# Varying a nanobody against putative oocyte-secreted protein 1 homolog

The target, putative oocyte-secreted protein 1 homolog from placental mammals: MKTILGFKGLFYLHSLIWTCAGDWSAIQVHCTQFWFFARIKPTIFYNLYVNPDEVFLGDGCHVTHVLPNVYYEFFYHPHDCGIVTQPLQEVLLLKTKIRYISRDSTVRSEMPLSCVVHKQKCQ

The starting nanobody: QVQLQESGGGLVQAGGSLRLSCTTSGFTSDIRYMSWFRQAPGEEREFVGAIFVPVGLTDYADSVKGRFTISRDNAKNTFYLQMNSLKTEDTAVYYCAALSGRVGYLGDPESYDYWGQGTQVTVSS

Computed backbone of the complex, before any changes:
């Protein structure tokens, strides 16, 4: 089992060696109530150059698109990938993480993500 | 289906500017990316840049970064390629392309579902 919650986002630690060390300037996150989008550079984790099959959104969602200047993108519904929705008074907070899982070693890393959706009321 | 039509190509002096348009029609709601490619004679199509349609985020090939800008006007269903500081090596047929697939490499022309017919850009010295 696995989750330590704090001001730096949602963390947990069990059964795997996880590190929480990333370059926040290497990520862009956007969302609505209908989609969640993240774009990352392969250098998002310090001292690593990740391959697209070694990086995942949330509970195991793969990279969806790769750009020629070597960005990796995730584009999923907010109910996919184990993304957690936390309703607040005027917003929805979507919480998830980018996970690195090395294919060749026991190295694991993760970086928490959040994205604020301003709720759009049905008129 | 989606239809794409480029316009705005022509002859321009080196150092000049040109704006290409890509007008879209049909059922466009599933388009994830609009991209520009170019093809010089005897060469394969080369990625120029892309816009992620839901957000408007852009990315460009290194050879054009800082000189070319992609934008859109949703009211006109039109995407633009603004080309500044043009060089003779920018001479090519320019294509717009739309990607609707859930996965893909944006640099690969085969990832794209719809293509325009192309517009010629010629940069003279």
């Amino acid at each position: 089992m696995k989750t330590i919650l704090g001001f730096k986002g949602l963390f947990y630690l069990h059964s795997l060696i996880w590190t929480c060390a990333g370059d926040w300037s290497a990520i862009q996150v956007h969302c609505t109530q209908f989609w969640f989008f993240a774009r990352i550079k392969p250098t998002i984790f310090y001292n690593l150059y990740v391959n697209p099959d070694e990086v995942f959104l949330g509970d195991g969602c793969h990279v969806t698109h790769v750009l020629p200047n070597v960005y990796y993108e995730f584009f999923y519904h907010p109910h996919d990938c184990g993304i957690v929705t936390q309703p607040l008074q005027e917003v929805l907070l979507l919480k998830t993480k980018i996970r690195y899982i090395s294919r060749d070693s026991t190295v694991r890393s993760e970086m928490p993500l959040s994205c604020v959706v301003h709720k759009q009321k049905c008129q | 289906q989606v239809q794409l039509q480029e316009s705005g190509g022509g002859l321009v002096q080196a150092g000049g500017s040109l704006r290409l348009s890509c007008t879209t029609s049909g059922f466009t709601s599933d388009i994830r990316y609009m991209s520009w490619f170019r093809q010089a004679p005897g060469e394969e199509r080369e990625f120029v840049g892309a816009i992620f349609v839901p957000v408007g985020l852009t990315d460009y090939a290194d050879s054009v970064k800082g000189r070319f800008t992609i934008s859109r006007d949703n009211a006109k269903n039109t995407f633009y390629l603004q080309m500044n500081s043009l060089k003779t090596e920018d001479t090519a047929v320019y294509y717009c392309a739309a990607l609707s697939g859930r996965v893909g490499y944006l640099g690969d022309p085969e990832s794209y579902d719809y293509w325009g017919q192309g517009t010629q850009v010629t940069v003279s010295s």

The site lay mostly on the target's strands. It included the aromatic residues Trp35, Phe37 and Phe75, the charged Arg39 and Glu73, and a strand running from Thr64 to Leu67, flanked by Val63 and Pro68. Numbering is sequential along each chain and follows no antibody scheme.

Every structure and reported effect came from a computer model, not from measurement. Each variant was built on the current lead, initially the starting nanobody, and compared with it.

## L99I/R102Y

Per the model, binding after L99I/R102Y moved downward. In CDR3, Leu99 had grazed target His65, and Arg102 target Thr64 and His65. Neither replacement kept a steady contact. Nearby, binder Gly101 lost its backbone hydrogen bond to target His65, and binder Val103 and Leu106 lost packing, suggesting a wider disturbance of the loop. The current lead stayed.

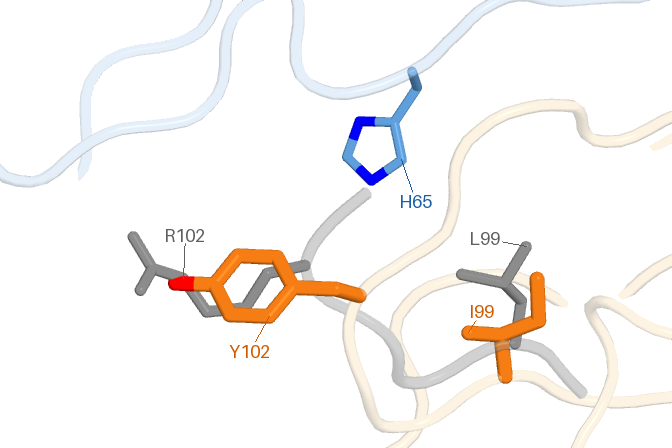
L99I/R102Y beside target His65, with old side chains in gray, new ones in orange and the target in blue. Throughout, dashed lines are the polar contacts of just the one model drawn; only those that persist from model to model count as bonds in the text.

## F52W/D59Q/G104K

With F52W/D59Q/G104K installed, the nanobody was predicted to be a far inferior binder and was set aside. Binder Phe52 had rested against target Phe37 and Phe75, Asp59 had hydrogen-bonded to target Asn69, and Gly104 had paired with the backbone of target Thr64 and Val66. The variant could not be placed reliably, so its contacts offered no explanation.

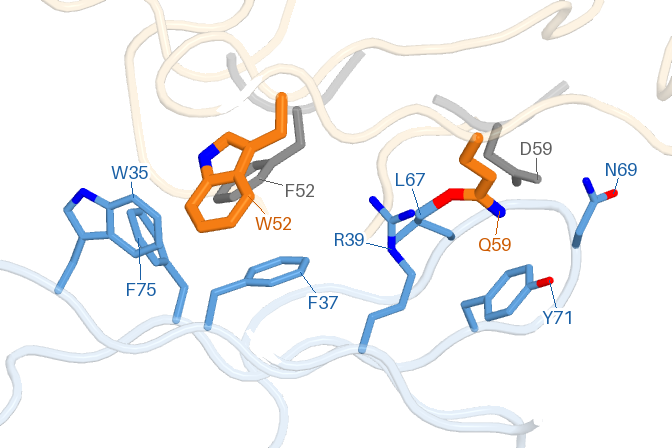
F52W/D59Q among target residues including Phe37, Leu67, Asn69 and Phe75.

## F52H/P54H

As for F52H/P54H, the modelled nanobody bound more tightly and became the current lead. In CDR2, His52 preserved the packing against target Phe37 and Phe75, while His54 kept proline's contact with target Trp35 and also reached Phe75. Binder Tyr33 gained a hydrogen bond to target Arg39, although a few packing contacts elsewhere disappeared. Histidine's flat, polar ring plausibly suited this aromatic patch, but neither mutation was tested alone.

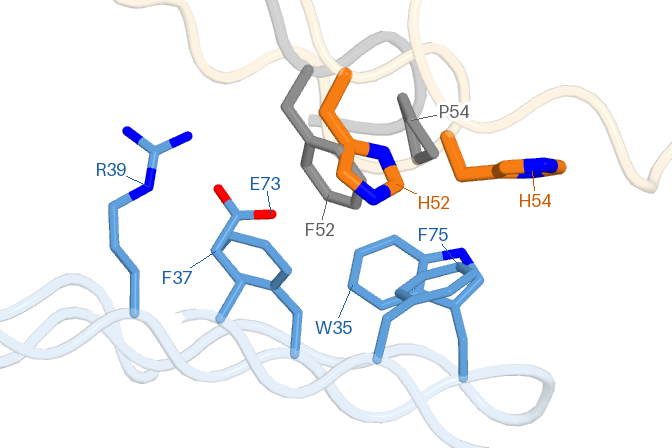
F52H/P54H with target Trp35, Phe37, Arg39, Glu73 and Phe75.

## H54E/V55I

The H54E/V55I mutations compromised predicted affinity and were dropped. Binder Glu54 still lay against target Trp35 and Phe75, even adding a hydrogen bond to Trp35, and Ile55 retained valine's partners. However, binder Leu57 lost target His30, and Gly101 lost its bond to target His65. The new charge or the extra bulk may have cost more than the added bond returned.

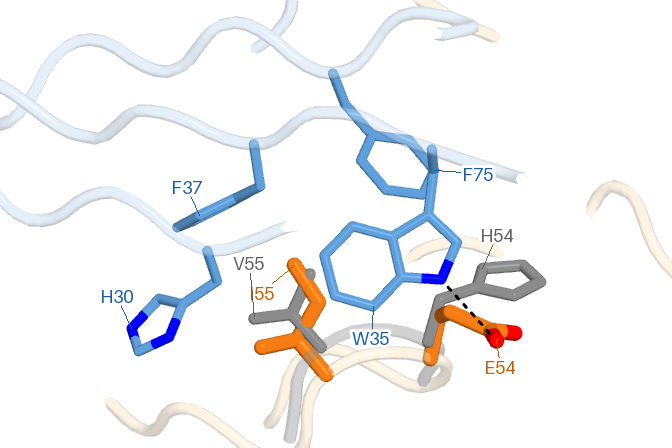
H54E/V55I with target His30, Trp35, Phe37 and Phe75.

## Y33L/G101N

Carrying Y33L/G101N, the nanobody was expected to bind far less readily, and the current lead stood. No dependable pose emerged. Tyr33, in CDR1, had hydrogen-bonded to target Arg39 and Glu73, which leucine's side chain cannot do. Asparagine might also have disturbed the backbone bond from binder position 101 to target His65.

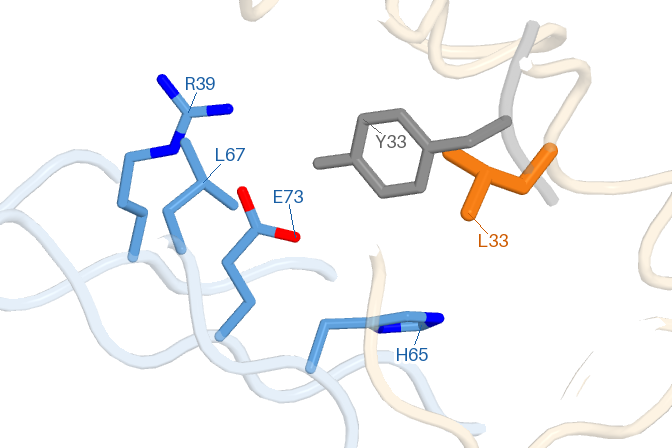
Y33L with target Arg39, His65, Leu67 and Glu73.

## R32K/Y33P

Computed binding fell sharply after R32K/Y33P, and the pair was discarded. Binder Arg32 had leaned on target His65 and Phe75, but the variant's placement was too uncertain to show what lysine did. Proline removed the hydroxyl of binder Tyr33 and restricted the backbone, either of which could have hurt.

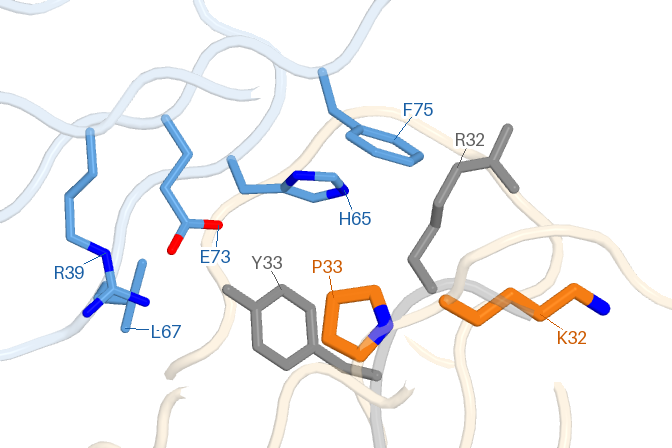
R32K/Y33P with target Arg39, His65, Leu67, Glu73 and Phe75.

## G104Y/Y105N

With G104Y/Y105N in place, the model indicated a much poorer binder, so the current lead remained. Binder Tyr104 touched target Val66 but lacked glycine's backbone hydrogen bonds to Thr64 and Val66. Binder Asn105 only brushed target Val66, where tyrosine had packed. Glycine permits close approaches and unusual backbone angles, which this pairing may have required.

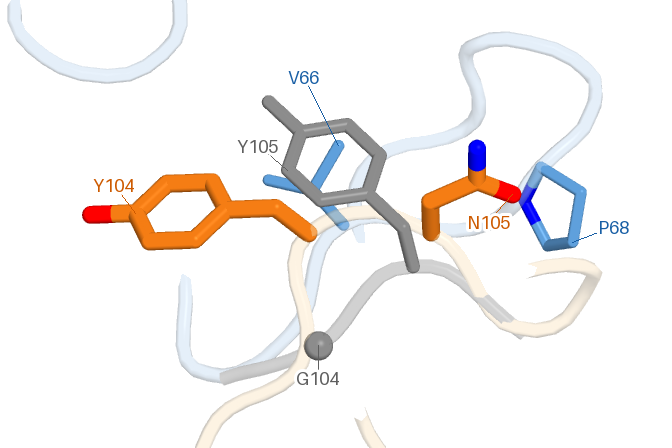
G104Y/Y105N near target Val66 and Pro68, with the old binder laid onto the new pose.

## T58N/G104V

In the case of T58N/G104V, predicted binding was far looser, and neither mutation was kept. Binder Val104 held the backbone bond to target Val66 but lost the one to Thr64, again suggesting a preference for glycine. CDR2 could have contributed too, since Asn58 lacked the backbone hydrogen bond that Thr58 had made to target Arg39.

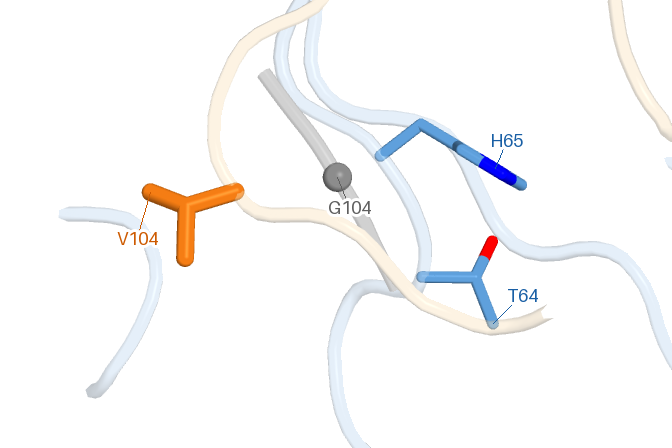
G104V with target Thr64 and His65.

## D30S/V103Y

The D30S/V103Y mutations boosted predicted affinity and were carried forward. Binder Val103 had only skimmed target Thr64 and His65, whereas the larger Tyr103 packed against Val63 and Thr64. Binder Leu99 also settled onto target His65. Position 30 in CDR1 made no steady contact before or after, so tyrosine's reach was the likelier explanation, although an indirect effect of serine remained possible.

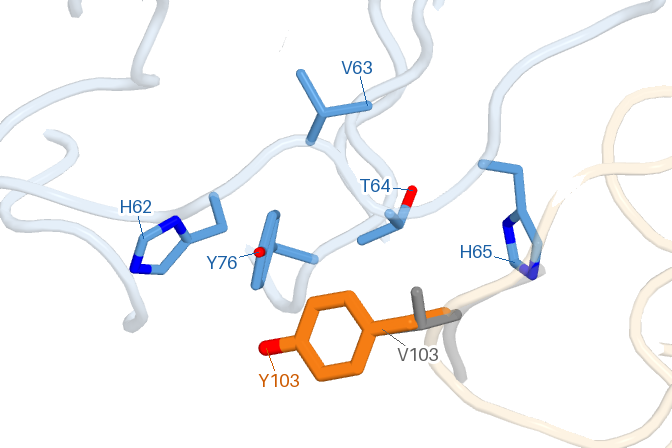
V103Y with target His62, Val63, Thr64, His65 and Tyr76.

## R32Y/R102K/G107T

Bearing R32Y/R102K/G107T, the nanobody bound more readily in the model and became the current lead. Binder Tyr32 kept arginine's partners. Where Arg102 had made only glancing contact, Lys102 packed against target Thr64 and Tyr76, formed a backbone hydrogen bond to His65 and bonded to the backbone of Phe75. Binder Thr107 supplied a side chain to rest on target Pro68.

Meanwhile, binder Asp59 traded its hydrogen bond to target Asn69 for a salt bridge with Arg39, while nearing the like-charged Glu73. Closer CDR3 packing probably helped, but the mutations' shares could not be separated.

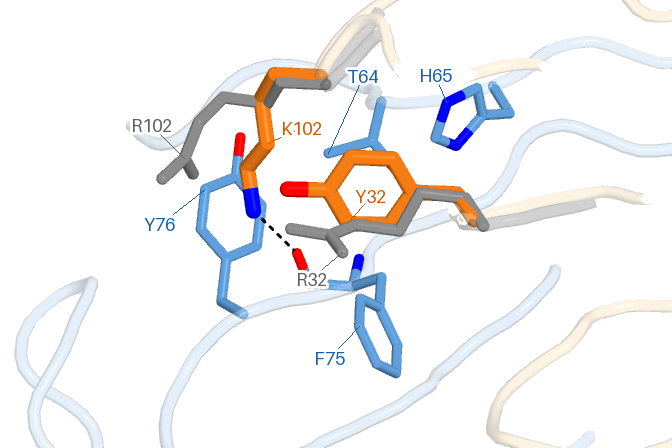
R32Y/R102K with target Thr64, His65, Phe75 and Tyr76.

## Y32T/L106I

Per the model, binding after Y32T/L106I moved neither clearly up nor down, and the current lead was retained. Binder Thr32 still met target His65 and Phe75. Binder Ile106 preserved the backbone bond to target Val66 and added packing on His65 and Val66, but Val55 lost target Phe75 and Lys102 lost its bond to target His65. Gains and losses may have cancelled.

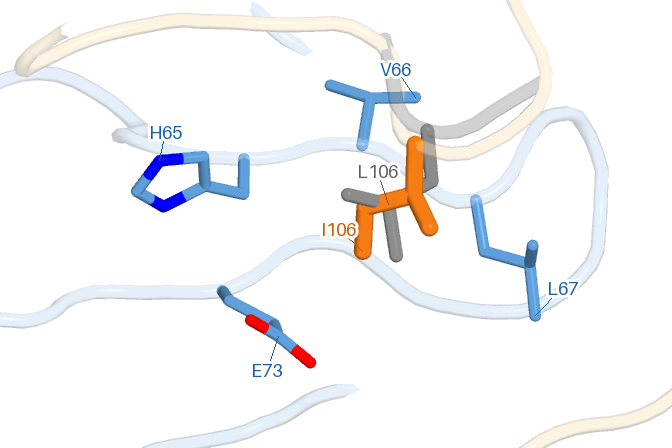
L106I with target His65, Val66, Leu67 and Glu73.

## H52V/V55E/Y103I

With H52V/V55E/Y103I installed, the variant was predicted to be far inferior and was dropped. The model found no convincing pose. The mutations removed one ring from target Phe37 and Phe75 and another from target Val63 and Thr64. They also put a charge where binder Val55 had nestled among aromatics. Any of these could have mattered.

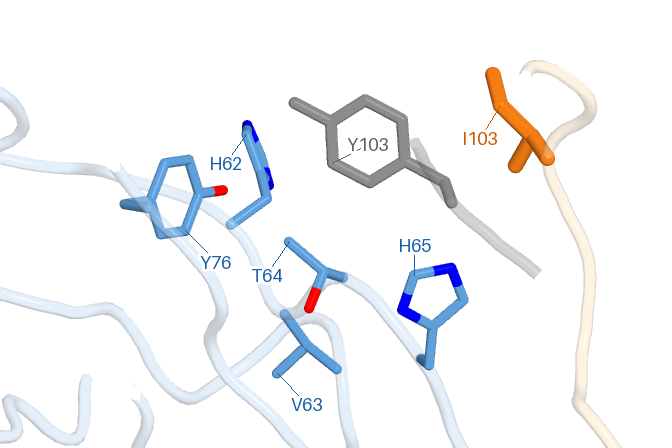
Y103I near target Val63, Thr64 and their neighbors, with the variant laid onto the earlier design's pose.

## Y33E/L57F/T107L

For Y33E/L57F/T107L, modelled binding was much looser, leaving the current lead unchanged. Binder Phe57 added contacts with target Gln28 and His30, and Leu107 with target Leu67. Binder Glu33, however, had no stable partner, and some packing elsewhere vanished. The added bulk apparently did not make up for losing tyrosine's hydrogen bonds, and target Glu73 may have repelled the glutamate.

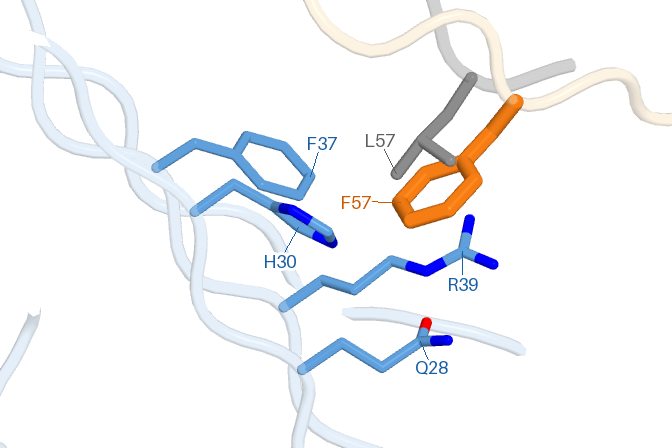
L57F with target Gln28, His30, Phe37 and Arg39.

## Y33R/Y103R/Y105R

The Y33R/Y103R/Y105R mutations severely compromised predicted affinity and were not kept. Binder Arg33 formed a salt bridge with target Glu73 but sat near the positive Arg39. Binder Arg103 exchanged target Val63 for His62, Arg105 lost target Val66, and Lys102 shed much of its contact. Crowded positive charges and lost aromatic packing were both plausible causes.

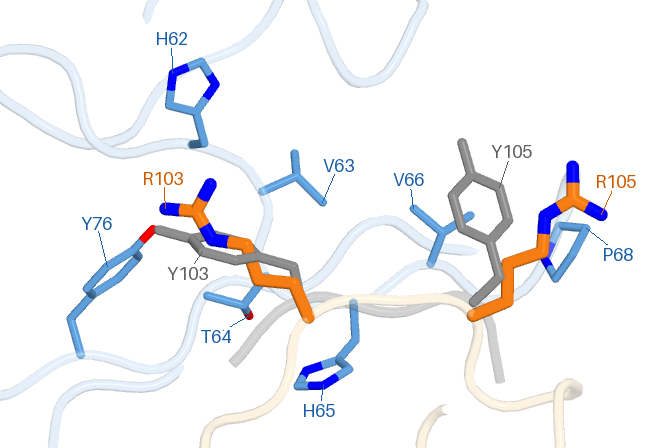
Y103R/Y105R with target residues including His62, Val63, Thr64, Val66 and Pro68.

## H54D/L99I

Given H54D/L99I, the nanobody was expected to bind about as before, and the current lead stayed. Binder Asp54 kept target Trp35 and Phe75, and Ile99 kept target His65. This hinted that R102Y and V55I had driven the earlier losses with L99I/R102Y and H54E/V55I, although the background had changed and aspartate is shorter than glutamate.

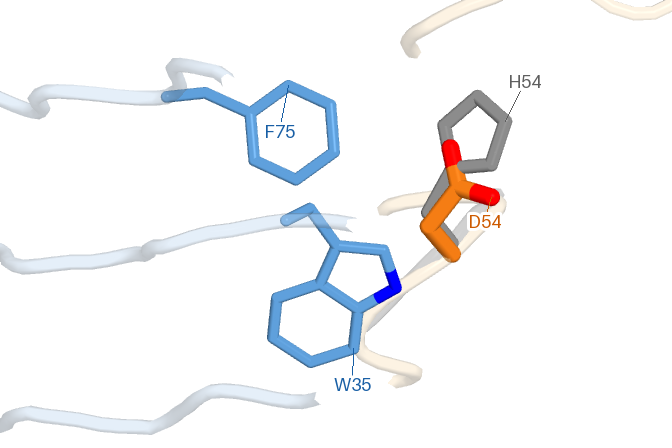
H54D with target Trp35 and Phe75.

## The resulting design

The best design carried D30S/R32Y/F52H/P54H/R102K/V103Y/G107T. It was predicted to bind far better than the start, with a confidently modelled interface.

Its sequence: QVQLQESGGGLVQAGGSLRLSCTTSGFTSSIYYMSWFRQAPGEEREFVGAIHVHVGLTDYADSVKGRFTISRDNAKNTFYLQMNSLKTEDTAVYYCAALSGKYGYLTDPESYDYWGQGTQVTVSS

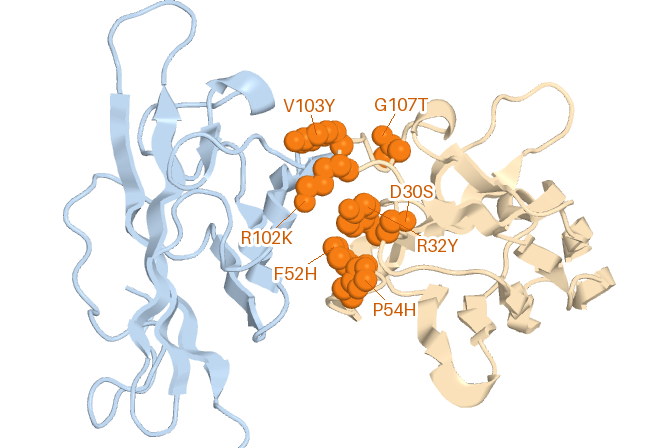
The final complex, with the target in pale blue, the binder in pale orange and side chains that differ from the start as orange spheres.

## What this target wants from a binder

The predictions favored a CDR3 whose backbone paired with target Thr64 and Val66, through glycine at binder position 104 and leucine or isoleucine at 106. Around that pairing, binder Lys102, Tyr103, Tyr105 and Thr107 covered the strand and its surroundings.

They also favored tyrosine at binder position 33, probably because its neutral hydroxyl could bond to both target Arg39 and Glu73. The target's aromatic patch was best served by binder His52 and His54 alongside the aliphatic Val55 and Leu57. Binder positions 32 and 54 allowed some latitude, accepting threonine and aspartate respectively.

The predictions argued against replacing binder Tyr33 or Gly104, putting glutamate at 55, or swapping the CDR3 tyrosines at 103 and 105 for arginine. Because every variant combined mutations, these preferences remain inferences, best supported at 33 and 104, where every replacement accompanied a large predicted loss.